# An antibody Fv against a DUF3343 domain from Actinomycetota

The binder covered a mixed surface on the target, a DUF3343 domain-containing protein from Actinomycetota. The site took in one face of a helix, the neighbouring strands and loops, and the C-terminal tail. All structures and outcomes below came from computational prediction, and none was tested experimentally.

Target sequence: MNESNCYVILFDSTHQALSGEKALKEGGIKHAVINTPREFSVDCGISLRVEPHLKDDAVSALDAGGVMHAGVEPYRSRWK

Starting Fv: VH: EVQLQQSGPELVRPGASMKISCKASGYDFTDYSLNWVKQSHGKNLEWIGLIFPAVDFTSYNQKFKGKATLTVDKSSSTAYMELLSLTSEDSAVYYCARLDGLGLEPEDGDYWGQGTTLTVSS VL: QAVVTQESALTTSPGETVTLTCRSSTGAITDFNEPNWVQEKPDHLFTGLIGGTSGRTPGVPARFSGSLIGDKAALTITGAQTEDEAIYFCALRLSFHTVFGGGTKLTVL

Computed backbone of the complex, before any changes:
Amino acid sequence: MNESNCYVILFDSTHQALSGEKALKEGGIKHAVINTPREFSVDCGISLRVEPHLKDDAVSALDAGGVMHAGVEPYRSRWK
Amino acid sequence: EVQLQQSGPELVRPGASMKISCKASGYDFTDYSLNWVKQSHGKNLEWIGLIFPAVDFTSYNQKFKGKATLTVDKSSSTAYMELLSLTSEDSAVYYCARLDGLGLEPEDGDYWGQGTTLTVSS
Amino acid sequence: QAVVTQESALTTSPGETVTLTCRSSTGAITDFNEPNWVQEKPDHLFTGLIGGTSGRTPGVPARFSGSLIGDKAALTITGAQTEDEAIYFCALRLSFHTVFGGGTKLTVL
Repeated sequence: MNESNCYVILFDSTHQALSGEKALKEGGIKHAVINTPREFSVDCGISLRVEPHLKDDAVSALDAGGVMHAGVEPYRSRWK
Repeated sequence: EVQLQQSGPELVRPGASMKISCKASGYDFTDYSLNWVKQSHGKNLEWIGLIFPAVDFTSYNQKFKGKATLTVDKSSSTAYMELLSLTSEDSAVYYCARLDGLGLEPEDGDYWGQGTTLTVSS
Repeated sequence: QAVVTQESALTTSPGETVTLTCRSSTGAITDFNEPNWVQEKPDHLFTGLIGGTSGRTPGVPARFSGSLIGDKAALTITGAQTEDEAIYFCALRLSFHTVFGGGTKLTVL
């Protein structure tokens, strides 16, 4: 049985994704920039991946920066 | 099978511009970013930049801003890199590469083009 | 500016296990740096081996494996073969950017 090992932050636009990445970087929140997983139906092909324990901190950093997002979804990396 | 097929070798004069193509097959072109890499005489690899085809977003190594321009043609699944104002220092082998090996999808993996040799001579 | 460091050269023999390493000047390498390993053979033939720390690209022989060892990324060849003589580069993802190491020349004698 596989359980999620990360969260994917989704965006509706490139502007949101870039602003989100900047907000996480300035907030010191470790993250990875990824191609949006194909199972998600969003307009932007850029997403951010964070460790589960940083999910709440990441959302807080986005909120503090006024960055809109299209959802924060649990996901499982196949390499793990 | 995933393949990245690059355009052939080029011999150009200083000051010219040229465009290298990278045709992708075997996967949905818009699902993955593509990277461009320069290999110089010392065998060192330099990352030039990447492009996300779905949104036509680019990010560049600062060293190559103003030198390289990355574009895509989604209808032909082809990425392009244009190099401007060529000098002898631009003589190198250039690669396109898909480096999105996160394992989020079954088709993930790293794939490289065969390389395009650029020779800039007077 | 991040610097990625690899052994400049290693020598092994057919049938031996050899491990190549990759270190970052910015700190410990994690899965979020998406360590990648690529093999370069003569005539500028690049073959992607490992992505995302341990993900073997389809068609890559099972003797190639990737891992994190301490603060480093590692490529292990279990049972090296003469055709594995090549230059091996690691690459790390840092935000939108990718940084390559200087490459390790592996000699198989």

Binder residues are marked HC (heavy chain) or LC (light chain), and unmarked residues belong to the target. Numbering is sequential along each chain and follows no antibody scheme. Each round altered the best design so far and was compared with it.

## The R38 and G45 loops and the strands between them

In round 1, HC D31->Q + LC R93->V was predicted to be strongly deleterious. HC D31, in CDR-H1, had rested against R38 and formed a salt bridge with it, while LC R93, in CDR-L3, had only grazed V33. The variant could not be placed reliably on the target. Glutamine cannot keep the salt bridge, but the effects of the two changes could not be separated.

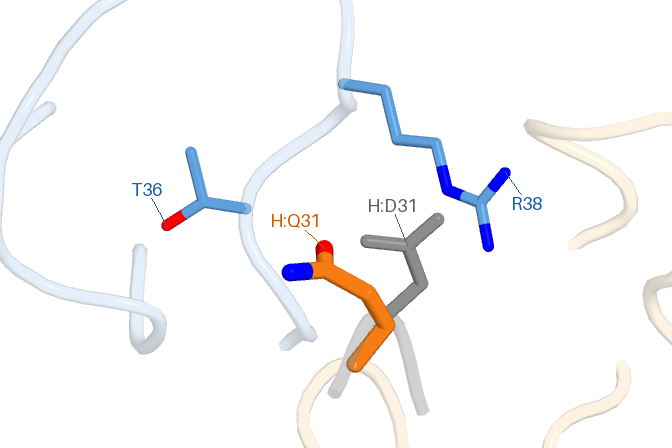
HC D31->Q near T36 and R38, with the old side chain in gray, the new one in orange and target residues in blue. Throughout, dashed lines are the polar contacts of just the one model drawn; the text goes by what most predictions agree on, which may be fewer bonds.

Round 2 introduced HC V55->E, which was predicted to be beneficial. The valine, in CDR-H2, had contacted only I46. Glutamate kept that contact, extended along C44 and G45, and hydrogen-bonded to the G45 backbone. Its length and polar tip probably suited a loop where glycine leaves the main chain accessible. Elsewhere, LC S95 gained a hydrogen bond to K25 and HC L104 lost contact with S77. The change was carried forward.

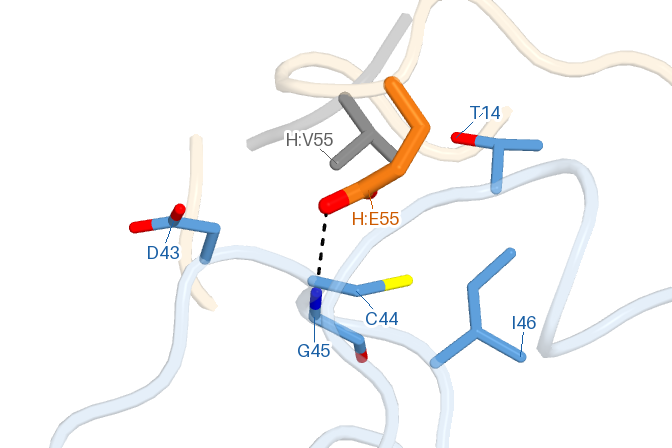
HC V55->E beside T14, D43, C44, G45 and I46.

HC E107->P, in round 3, was predicted to be highly deleterious. The CDR-H3 glutamate had formed a salt bridge with R38, and with proline no dependable complex emerged. Proline both removes the charge and restricts the backbone, so either lost pairing or a distorted loop could have been responsible.

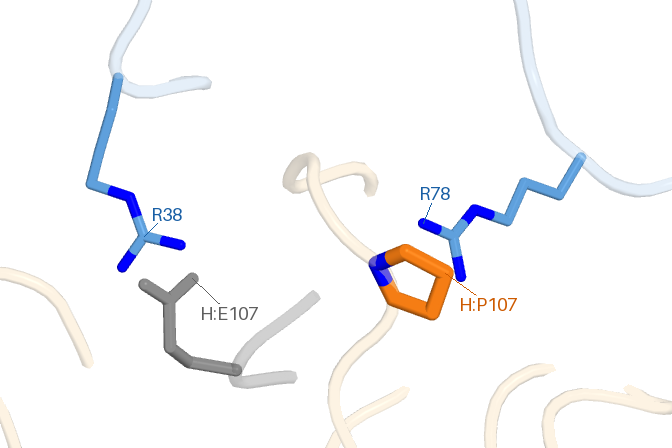
HC E107->P with R38 and R78, the variant superimposed on the earlier design's pose.

Round 4 tested LC F32->W, and the change was predicted to be deleterious. The CDR-L1 phenylalanine had lain across K30, H31, A32, R49, V50 and E51. Tryptophan retained much of this patch but lost K30 and A32, although LC E34 now reached A32 and HC D100 hydrogen-bonded to N35. The larger ring apparently fitted the surface less well.

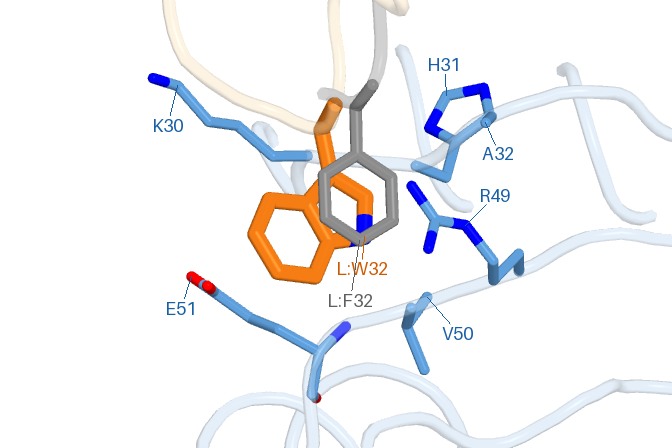
LC F32->W against K30, H31, A32, R49, V50 and E51.

The shortening change HC E105->D in round 5 was predicted to be neutral and was not kept. Aspartate stayed against R38 but exchanged the glutamate's salt bridge for a hydrogen bond to the R38 backbone. Nearby, HC Y32 and HC D100 gained contacts with N35, while HC F57 lost T14. These shifts may have offset one another, or this CDR-H3 salt bridge may have contributed little.

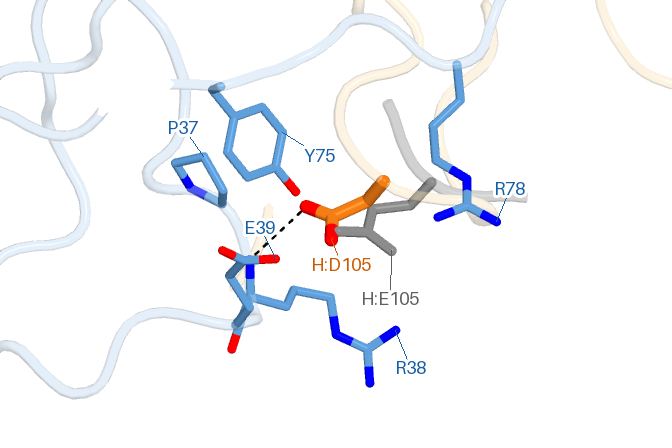
HC E105->D among P37, R38, E39, Y75 and R78.

In round 6, HC A54->R was predicted to be beneficial. The CDR-H2 alanine had made no consistent contact, and arginine brushed D43, C44 and G45 only lightly. HC L104 regained S77, and HC E107 lay more closely against R38. A positive charge near the acidic D43 may have helped, but no salt bridge appeared, and the light contacts did not fully explain the gain. This variant became the best design so far.

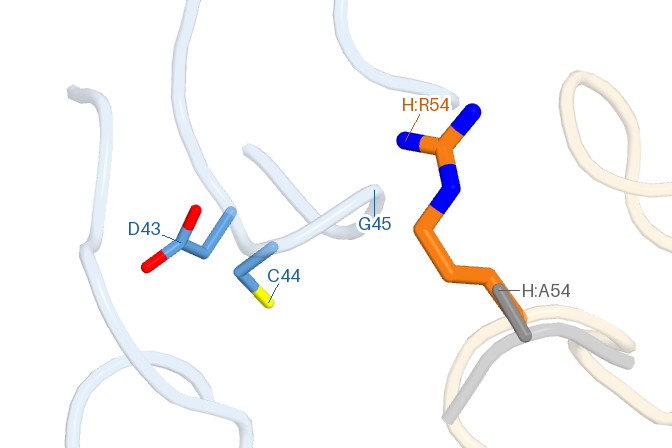
HC A54->R next to D43, C44 and G45.

The charge reversal LC E34->R, in round 7, was predicted to be deleterious. The CDR-L1 glutamate had formed a salt bridge with R49. Arginine instead lay against I34 and hydrogen-bonded to the V33 backbone. These contacts apparently did not make up for replacing an ion pair with a positive charge in the vicinity of R49.

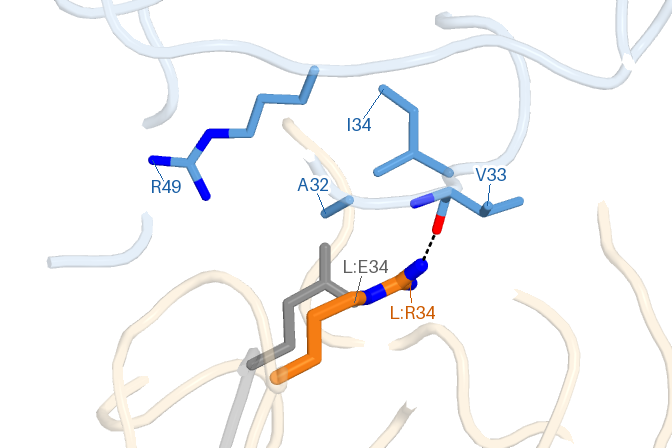
LC E34->R with A32, V33, I34 and R49.

## The helix face and the surface around I46

Round 8 combined LC R93->T + LC F96->Y, a pair predicted to be strongly deleterious. LC F96, in CDR-L3, had sat against L18, E21, V33 and I46, a largely nonpolar patch joining helix and strands. Tyrosine contacted only K25, and the threonine lost the arginine's slight contact with V33. HC contacts with T14, C44 and R38 also fell away. The added hydroxyl may have been hard to accommodate in the patch, although neither change was tested alone.

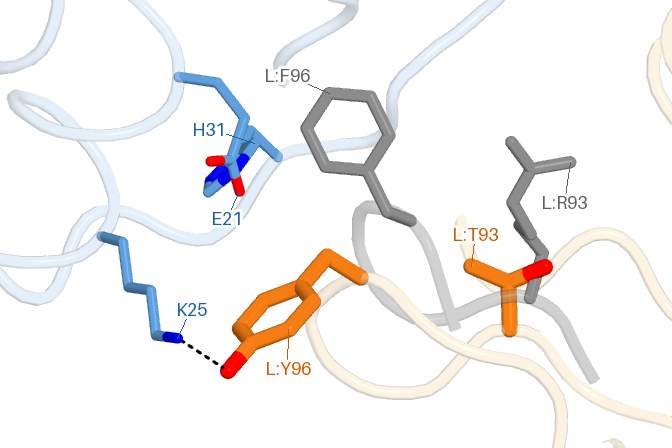
LC F96->Y and LC R93->T with E21, K25 and H31, the old binder superimposed on the new pose.

HC Y32->L + HC F52->D, in round 9, was predicted to be markedly deleterious. In CDR-H1, leucine lay against N35, whereas the tyrosine had only skimmed N35 and R38. In CDR-H2, the phenylalanine had covered I46, but aspartate contacted G45 instead. HC E55 lost its hold on G45 and I46 and hydrogen-bonded to T14. A small charged group is a poor partner for isoleucine, which could explain the rearrangement, though the leucine may have contributed too.

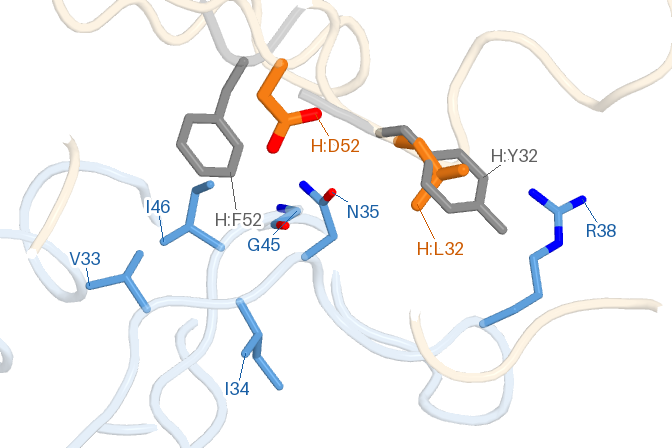
HC F52->D and HC Y32->L around V33, I34, N35, R38, G45 and I46.

For round 10, HC G103->S + LC F96->N was predicted to be deleterious. The CDR-H3 glycine had made a backbone hydrogen bond to R78, which serine only grazed. Asparagine stayed against V33 and hydrogen-bonded to E21 and the V33 backbone, but gave up L18 and I46. HC S33 also lost its backbone hydrogen bond to N35. The new polar contacts seemed not to replace the ring's nonpolar coverage, but the serine's share was unknown.

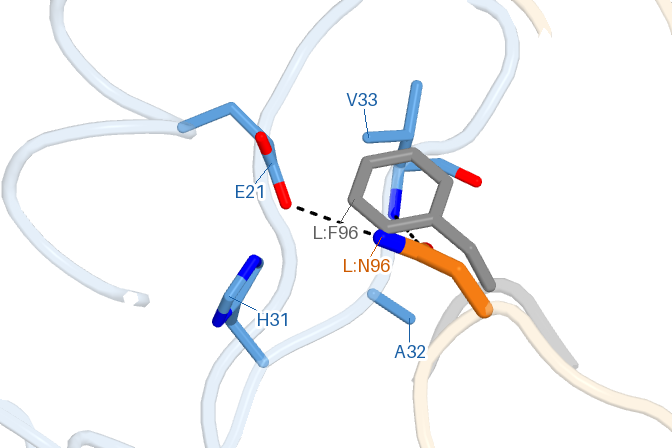
LC F96->N with E21, H31, A32 and V33, the old binder superimposed on the new pose.

## The charged rim and its neighbours

Round 11 reversed a charge with HC E105->K, which was predicted to be neutral and was not retained. The salt bridge to R38 gave way to a close approach of like charges, but lysine paired with the adjacent E39, and HC Y32 gained a hydrogen bond to R38. Together with round 5, this suggested a tolerant position with more than one polar partner within reach.

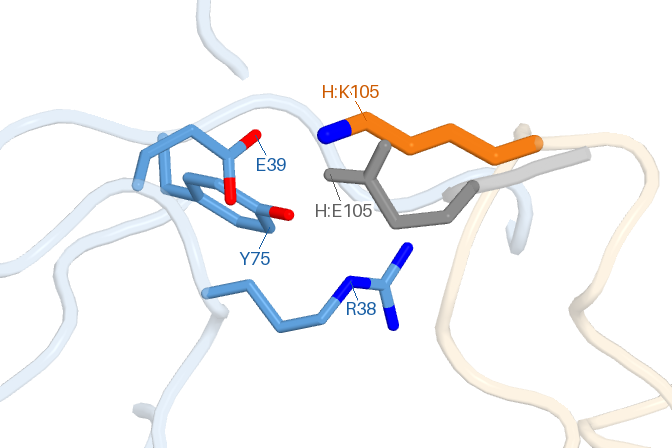
HC E105->K near R38, E39 and Y75.

In round 12, HC F52->I + LC S95->K was predicted to be severely deleterious. HC F52 had lain against I46, and LC S95 had hydrogen-bonded to E21 and K25 on the helix. The variant's position on the target was too uncertain to assign contacts. Isoleucine lacks the ring's flat face, and lysine would bring bulk and positive charge toward K25, so either change could have been responsible.

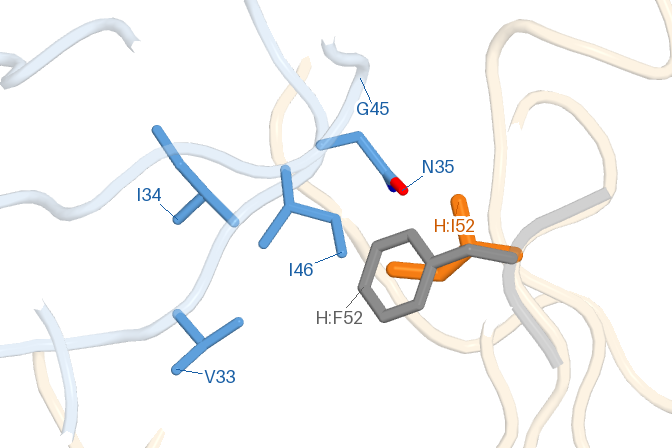
HC F52->I with V33, I34, N35, G45 and I46, the variant superimposed on the earlier design's pose.

## The L18 patch and the C-terminal segment

LC G51->L + LC F96->V, tested in round 13, was predicted to be strongly deleterious. LC position 51, in the framework, had no consistent target contact as either glycine or leucine. Valine lost E21 and made only glancing contact with L18, V33 and I46. The HC shifted as well, losing contacts with R38, N35 and C44. Valine was probably too short for the patch, though this round alone could not exclude an effect of the leucine.

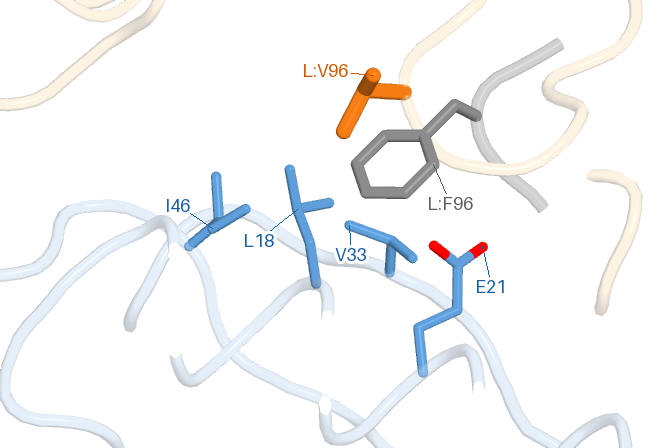
LC F96->V facing L18, E21, V33 and I46.

Round 14 made the single change LC F96->K, which was predicted to be highly deleterious. Lysine lay along E21 and V33 and formed a salt bridge with E21, but left L18 and I46. HC contacts with T14, R38 and S77 were also lost. Pairing with the patch's acidic residue thus appeared to be a poor substitute for covering its nonpolar side chains.

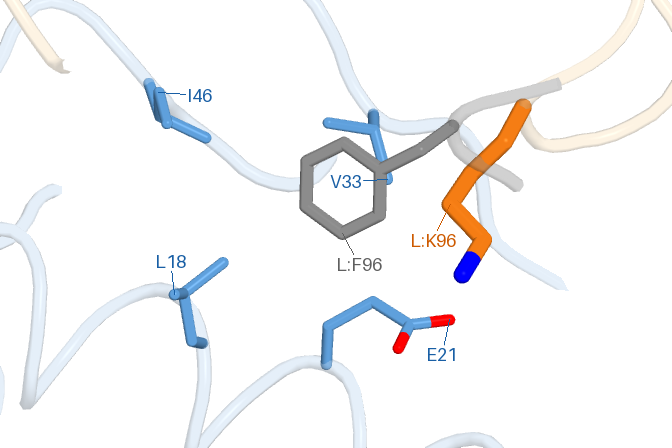
LC F96->K facing L18, E21, V33 and I46.

On its own, in round 15, LC F96->V was predicted to be strongly deleterious. Valine again only brushed L18, V33 and I46, while HC S33 lost its hydrogen bond to N35 and HC E55 moved from G45 toward S13 and T14. This change was therefore enough to cause a loss like that of round 13. Nonpolar character alone seemed insufficient, and the phenyl ring probably also helped hold the HC loops in register.

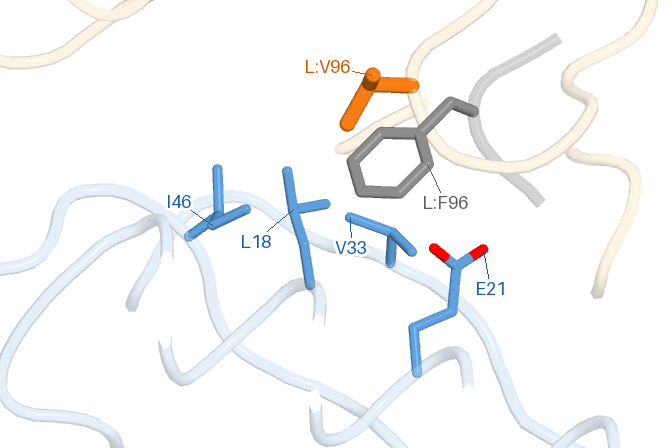
LC F96->V as a single change, with L18, E21, V33 and I46.

In round 16, HC L104->G + LC D31->E was predicted to be beneficial. The CDR-H3 leucine had rested on Y75 and S77, whereas glycine only skimmed Y75 and R78. HC D100 and HC D108 gained contact with W79, and HC E107 lay less closely against R38. In CDR-L1, glutamate kept the aspartate's backbone hydrogen bond to R49 and added a salt bridge to R49 and contact with K80, despite approaching the like-charged E51. Its longer reach may have helped, as may a more flexible CDR-H3, but the two effects were not separated. Both changes were kept.

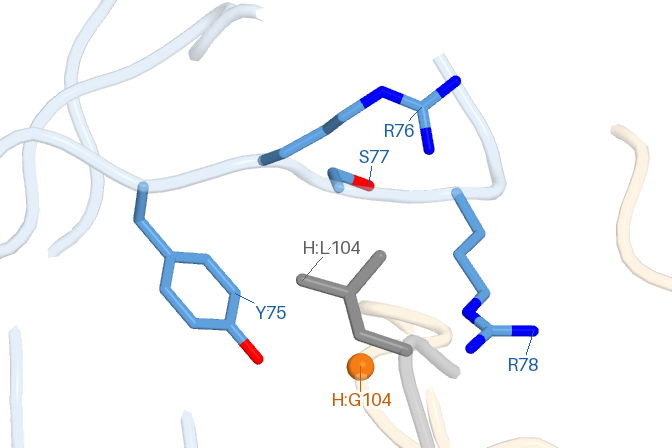
HC L104->G beside Y75, R76, S77 and R78.

## The resulting interface

The best design overall carried HC A54->R + HC V55->E + HC L104->G + LC D31->E. It was predicted to be a large improvement on the starting Fv, and its interface was modelled with confidence.

Final Fv: VH: EVQLQQSGPELVRPGASMKISCKASGYDFTDYSLNWVKQSHGKNLEWIGLIFPREDFTSYNQKFKGKATLTVDKSSSTAYMELLSLTSEDSAVYYCARLDGLGGEPEDGDYWGQGTTLTVSS VL: QAVVTQESALTTSPGETVTLTCRSSTGAITEFNEPNWVQEKPDHLFTGLIGGTSGRTPGVPARFSGSLIGDKAALTITGAQTEDEAIYFCALRLSFHTVFGGGTKLTVL

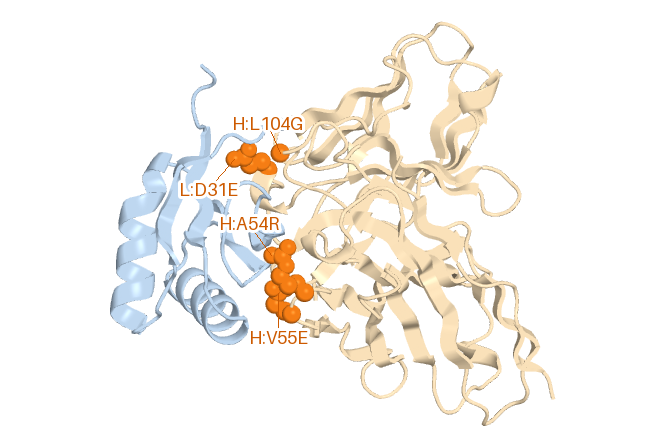
The whole final complex, with the target in pale blue, the binder in pale orange and the side chains that differ from the start as orange spheres.

The predictions favored phenylalanine at LC 96, covering L18, E21, V33 and I46, and at LC 32, where it fared better than tryptophan. HC F52 and HC F57 completed the aromatic cover of I46. Replacements at HC 52 failed, though only in paired changes. At the D43 to G45 loop, the predictions favored long charged side chains: arginine at HC 54 and a glutamate at HC 55 that reached the target backbone.

The target's arginines were best met by acidic residues, with LC E34 and LC E31 at R49 and HC E107 and HC D31 at R38. The evidence for both position 31 residues came from paired changes, as did that for glycine at HC 104 and serine at LC 95. HC 105 tolerated either charge. The predictions argued against small or polar replacements for LC F96, a bulkier ring at LC 32, arginine at LC 34 and proline at HC 107.